User: What is the target, and where does the binder sit?

Advisor: The target is a histidine kinase, possibly just one domain of it. The site is a mostly helical surface mixing hydrophobic and charged side chains. All structures and outcomes discussed here are computed, not measured.

User: Here is the target: MTDQISRPGTQPSQNDNSQSQIPEDLAVEIRKLAHDLSNALEIIVQTSYLLSTTEMKEPASDWLRMLDGGVQKALDLNISLRNYIKAHSPT

And here is the starting minibinder, 86 residues long: SVEEEIEEALPLLPKVFRQVFLFKVFLFVNNDYEPPTEETVERAVQELTDLLRVYYRRKGLPEGEEFKEIVRRMRRIFEKLKEELQ

Modelled complex:
Amino acid sequence: MTDQISRPGTQPSQNDNSQSQIPEDLAVEIRKLAHDLSNALEIIVQTSYLLSTTEMKEPASDWLRMLDGGVQKALDLNISLRNYIKAHSPT
Amino acid sequence: SVEEEIEEALPLLPKVFRQVFLFKVFLFVNNDYEPPTEETVERAVQELTDLLRVYYRRKGLPEGEEFKEIVRRMRRIFEKLKEELQ
């Protein structure tokens, strides 16, 4: 077995192991992205709420119901993302 | 407990407002970049109050004792969250 599959940009001296830890400098950046994502989701949640306070006819009322379903899924994924980052971050 | 306070408040909230409220709680608890302070509590409460006011206005409801009770309960919840996060 003389060949190893390597990708451009991968450092041979850095090795992923079973610990599944995110390096500290990357964890800082990922936490910031997750934070910014959460803030964007809040805008979406609040906007969906504001739409729900208005009078809407079909099909707009159906589209709002579908949007609310998508928002709920995004919120659940956001919680999962934050839990994953916490579990695999140095801090 | 704050969990009990939230459970008691939710039935008082308009149904469409509950998701907005719960997500604000989540963001408050999970904000690693801004420690909880009296200022962050007041900001969260004011933002939610403004959104709740939209619902009341659209439904033709007065900002009376029911509205004031909801705001008071939300404030108490965020004050407790601040205390627990210290």

How do they meet?

Advisor: The binder's second helix lies against target residues including E42, Y49, L75 and I79. Its third helix covers target Y49, L50 and T53, and the intervening loop reaches target H35. Each variant is compared with the incumbent, the best design so far.

User: Are Y to A at position 33 and Y to V at 55 expected to increase affinity?

Advisor: No, a large decrease is expected. Binder loop residue Y33 hydrogen-bonds to the backbone of target K32 and rests against H35, while third-helix Y55 meets target T53. Both substitutions remove aromatic surface, but the variant cannot be placed reliably, so the cause is uncertain.

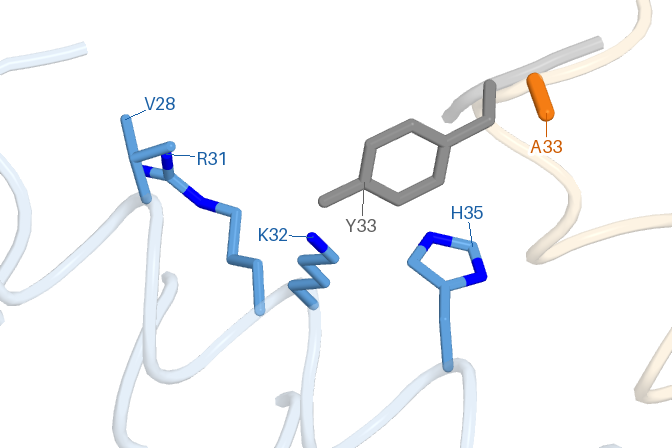
Y to A at binder position 33, with the old side chain gray, the new one orange, and target V28, R31, K32 and H35 blue. Only one of the repeated predictions is pictured each time, with dashes for its possible hydrogen bonds; the text follows the consensus of the predictions, so the two can differ.

User: Where does Y to Q at 33 with L to S at 51 land relative to the incumbent?

Advisor: Far below it, by prediction. Binder Q33 keeps target H35 but loses the backbone hydrogen bond. On the third helix, S51 retains a backbone bond to target Y49 but gives up leucine's packing against Q46, Y49 and L50. Lost hydrophobic contact is a plausible cost.

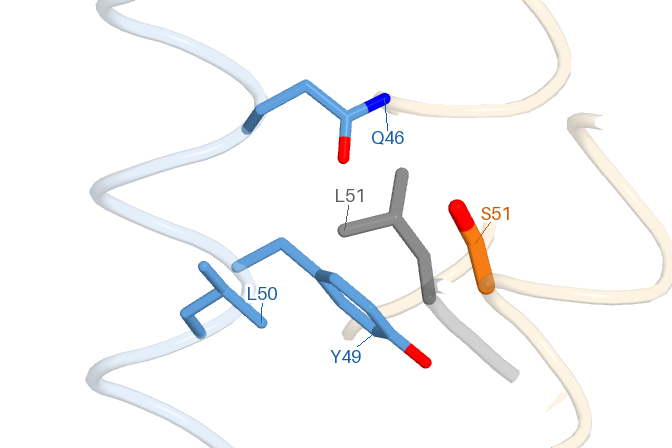
L to S at binder position 51, with target Q46, Y49 and L50.

User: How would binding shift with V to N at 16 and Y to L at 33?

Advisor: It is predicted not to shift, so the incumbent stays. Second-helix N16 trades contact with target Y49 for a hydrogen bond to S52. Binder L33 still touches target H35 without bonding to K32, suggesting that bond is dispensable, unless N16 compensates.

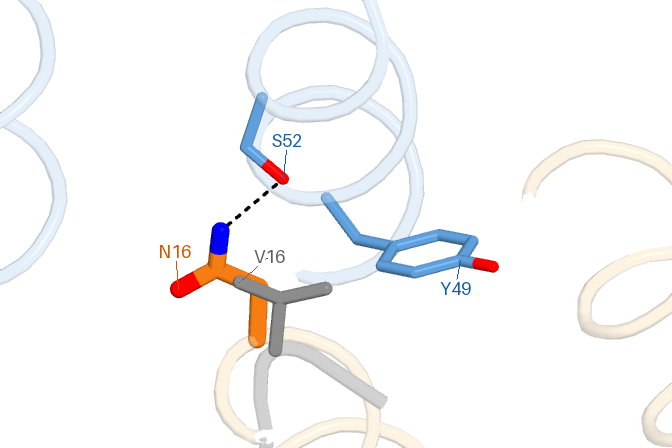
V to N at binder position 16, with target Y49 and S52.

User: Do F to Y at 17 and N to R at 31 make the association less stable?

Advisor: Yes, the modelled association is less stable. Either ring at second-helix position 17 lies against target Y49. Binder loop residue N31 grazes target H35, whereas arginine finds no steady partner. Contacts are gained elsewhere, so the interface does not readily explain the decline.

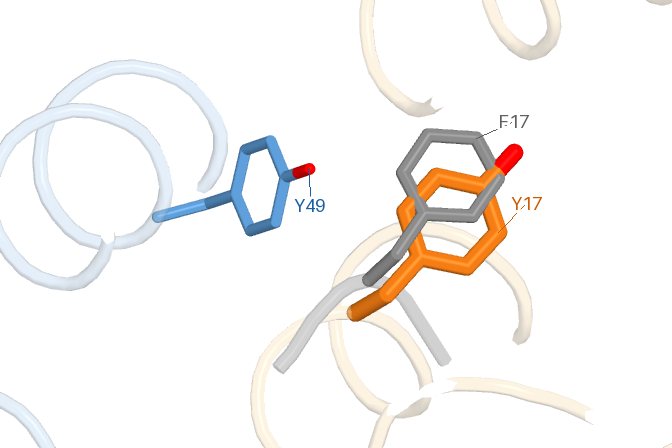
F to Y at binder position 17, with target Y49.

User: So if I introduce F to Y at 17 and K to E at 24, does binding go down?

Advisor: Yes, predicted binding drops sharply. Binder Y17 keeps target Y49, but second-helix position 24 loses its salt bridge to target E42 and puts a negative charge beside it. Repulsion probably outweighs gains such as a hydrogen bond to target Q46, though Y17 may contribute.

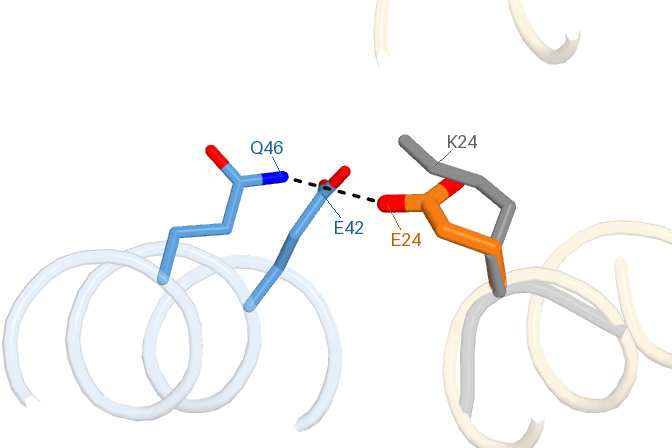
K to E at binder position 24, with target E42 and Q46.

User: Should K to R at 24 and L to R at 52 increase affinity?

Advisor: No, a large decrease is expected. Binder R24 preserves the bridge to target E42, and third-helix position 52 only skims target Y49 either way. Binder L27 loses target S38, which explains little. Replacing leucine with a charge may disturb the binder's own packing.

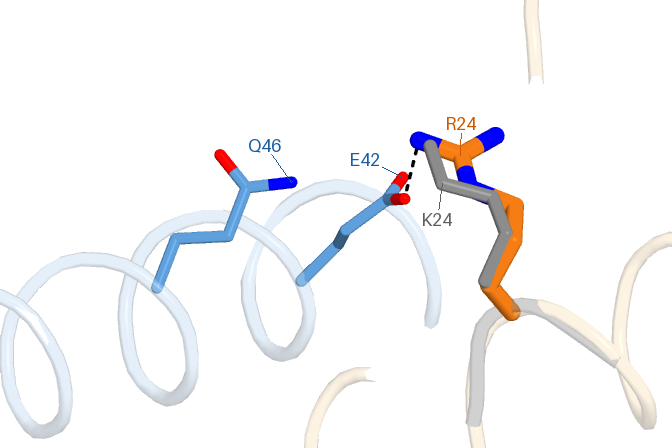
K to R at binder position 24, with target E42 and Q46 and the old binder overlaid on the new pose.

User: Where does F to Q at 26 with Y to F at 55 land?

Advisor: Below the incumbent in the predictions. Second-helix Q26 keeps target I79 and adds L75, and binder F55 still meets target T53. A polar amide may suit that aliphatic patch less than a ring does, but the substitutions are not separated.

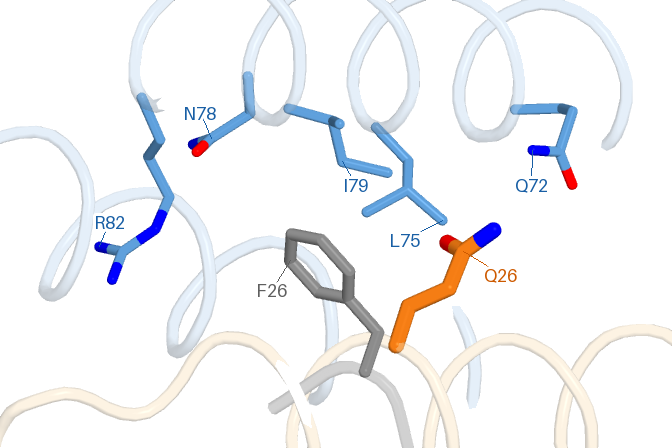
F to Q at binder position 26, with target L75, N78, I79 and R82.

User: How would binding respond to V to D at 20 and L to D at 52?

Advisor: It is predicted to weaken greatly. Second-helix V20 nestles against target V45 and Y49, while binder L52 hardly reaches the target. No dependable pose emerges afterward. Burying carboxylates is costly, so the interface or the fold could suffer.

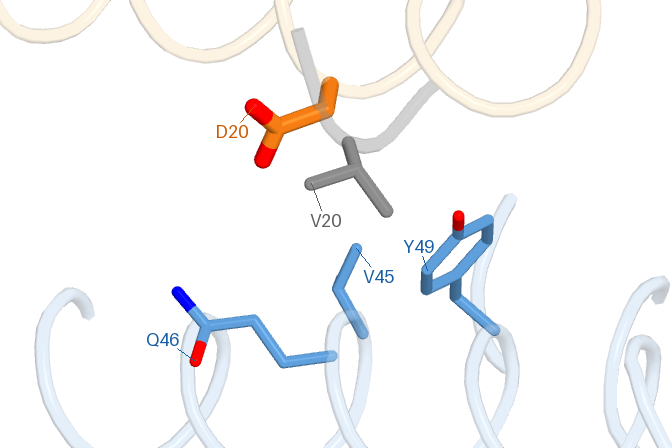
V to D at binder position 20, overlaid on the earlier design's pose, with target V45, Q46 and Y49.

User: Do F to N at 23 and L to N at 27 destabilize the association?

Advisor: No, the computed association becomes more stable, and this variant becomes the incumbent. On the second helix, F23 touches target L41, E42 and L75, and L27 touches target S38 and E42. Afterward, binder N23 meets target V45, N27 hydrogen-bonds to target E42, and F26 gains target N78 and R82. The glutamate plausibly prefers polar neighbors to hydrophobic cover, though neither substitution earns the credit alone.

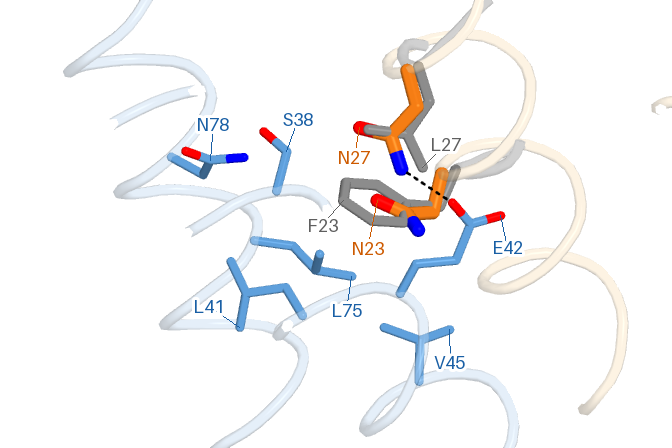
F to N at binder position 23 and L to N at 27, with target S38, L41, E42, V45 and L75.

User: If I now add N to Q at 31 and L to Y at 51, does binding go down?

Advisor: Yes, a steep drop is predicted, with no trustworthy pose. Binder N31 only brushes target H35, but L51 fits against target Q46, Y49 and L50. Since the serine variant also fares poorly, position 51 may need leucine's particular size and hydrophobicity.

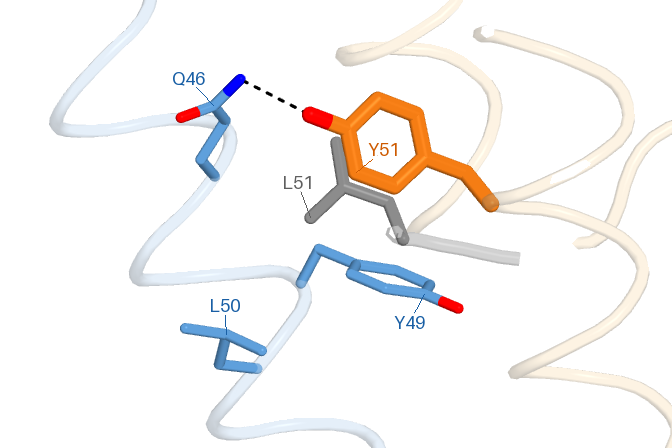
L to Y at binder position 51, with target Q46, Y49 and L50.

User: Are V to Y at 16 and Q to M at 19 expected to raise affinity?

Advisor: No, a decrease is expected. Binder position 16 exchanges target Y49 for S52 and D68. Second-helix M19 keeps target L75 and adds V71 but loses glutamine's hydrogen bond to Q72. The added packing may not repay those losses.

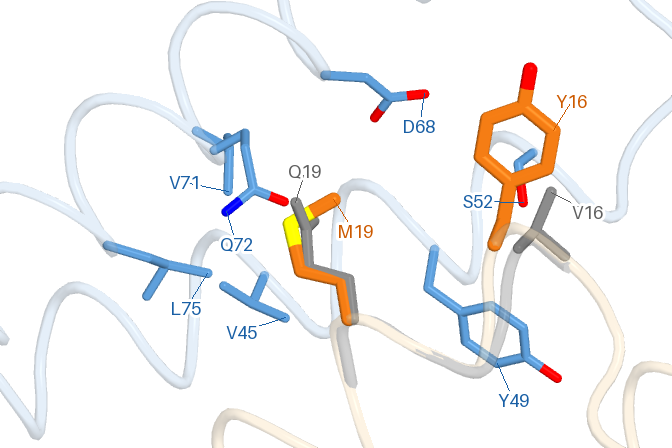
V to Y at binder position 16 and Q to M at 19, with target Y49, S52, D68, V71, Q72 and L75.

User: Where does V to M at 20 with Y to V at 55 stand against the incumbent?

Advisor: Far below it, as modelled. Binder V20 sits against target V45 and Y49, where methionine may be too long. Binder Y55 now has little target contact, although valine could weaken its helix. The variant's placement is too uncertain to confirm either idea.

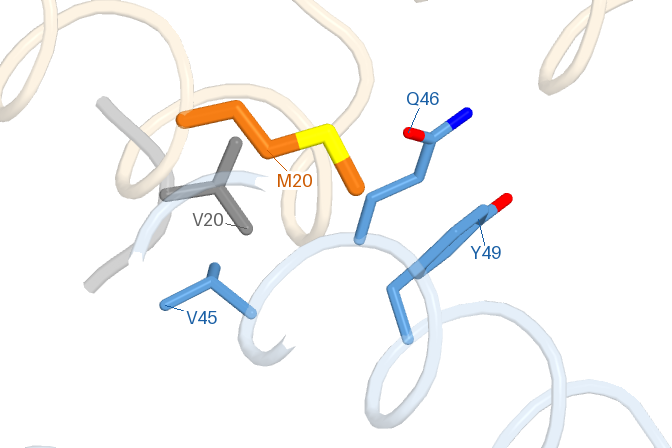
V to M at binder position 20, with target V45, Q46 and Y49.

User: How would binding shift with N to W at 23 and D to G at 32?

Advisor: It is expected to weaken markedly. Binder W23 leaves target V45, spreads across S38, L41, E42, L75 and I79, and bonds to the S38 backbone. In the loop, G32 loses aspartate's faint contact with target R31 and R82. Binder F26 also loses target N78, and N30 its bond to target K86. The bulky ring may displace the helix, or glycine may loosen the loop.

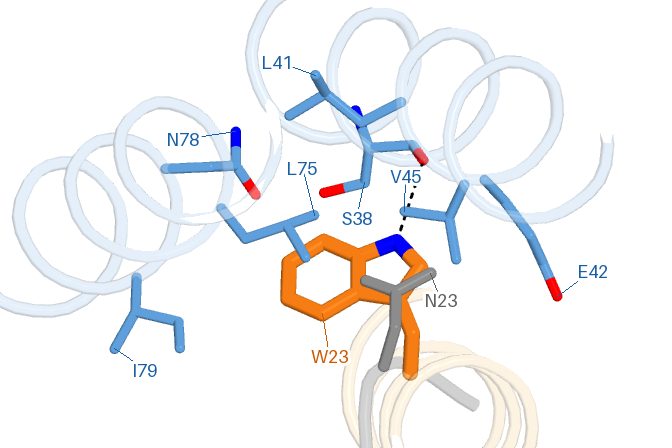
N to W at binder position 23, with target S38, L41, E42, V45, L75 and I79.

User: Do N to F at 23 and N to V at 27 make the complex less stable?

Advisor: Yes, much less stable by prediction. Binder F23 adds target L41, E42 and L75, while V27 touches target S38 and E42 without asparagine's hydrogen bond. Binder N30 again loses target K86. This supports the idea that hydrophobic cover over the glutamate is costly.

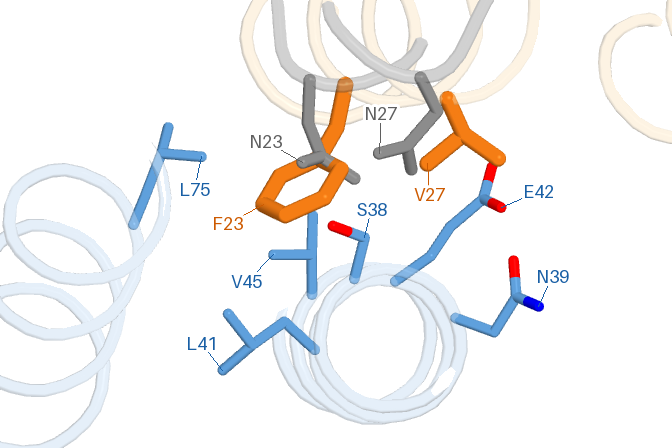
N to F at binder position 23 and N to V at 27, with target S38, L41, E42, V45 and L75.

User: So with Q to R at 19 and Y to F at 33, does binding go down?

Advisor: No, predicted binding goes up, making this the incumbent. Binder R19 keeps target Q72 and L75, adds V71, and engages D68 through a salt bridge and a bond to its backbone. Binder F33 loses the hydroxyl's hydrogen bond but lies against target R31, K32 and H35. Charge pairing is an appealing explanation, though either substitution could contribute.

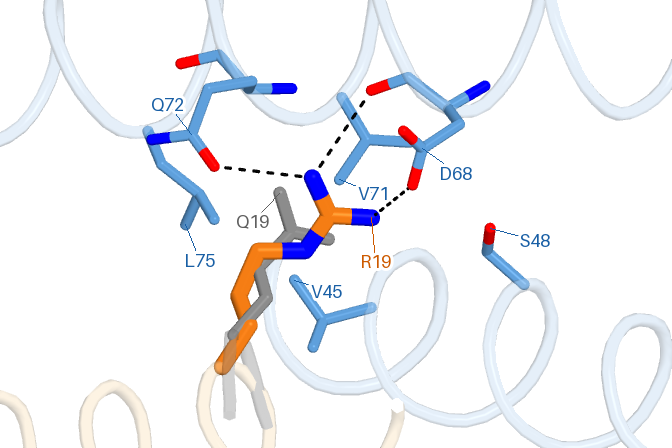
Q to R at binder position 19, with target D68, V71, Q72 and L75.

User: Are R to N at 19 and F to S at 33 expected to increase affinity?

Advisor: No, a large decrease is expected. Binder N19 holds target Q72 and L75 but loses D68 and V71, and S33 retains only a glancing contact with target H35. Both side chains are probably too short.

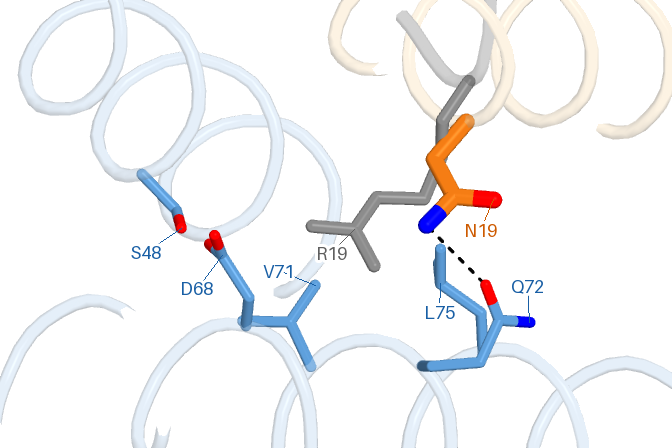
R to N at binder position 19, with target D68, V71, Q72 and L75.

User: Which design is best overall?

Advisor: The incumbent, carrying Q to R at 19, F to N at 23, L to N at 27 and Y to F at 33. It is predicted to bind far better than the start, with a confidently modelled interface.

Its sequence is: SVEEEIEEALPLLPKVFRRVFLNKVFNFVNNDFEPPTEETVERAVQELTDLLRVYYRRKGLPEGEEFKEIVRRMRRIFEKLKEELQ

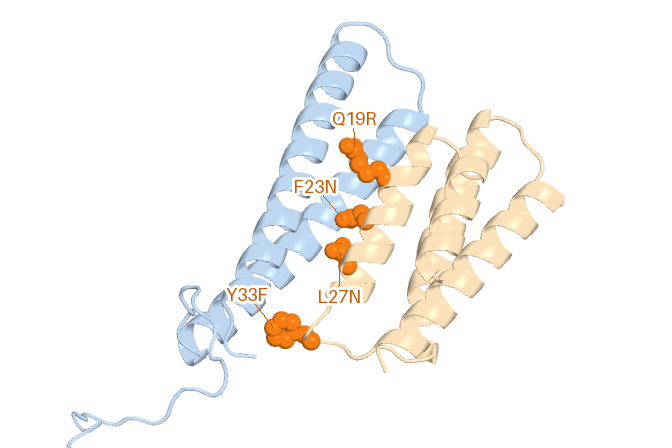
The final complex, with the target pale blue, the binder pale orange, and side chains that differ from the start as orange spheres.

User: What does this target want from a binder?

Advisor: Because the substitutions come in pairs, individual preferences are inferences. The predictions favor polar partners for the target's acids: binder R19 for D68, and binder K24 and N27 for E42, with a small N23 alongside. They favor hydrophobic binder residues V16, F17, V20 and L51 around target Y49, F26 against target I79 and R82, and a sizable hydrophobic side chain at 33 against target H35. Binder N30 keeps its hydrogen bond to target K86.

They disfavor negative charge at binder position 20 or 24, either charge at 52, large rings at 23, hydrophobic residues at 27, small or polar replacements at 33, and serine or tyrosine at 51. Matching the local chemistry appears to matter more than adding contact.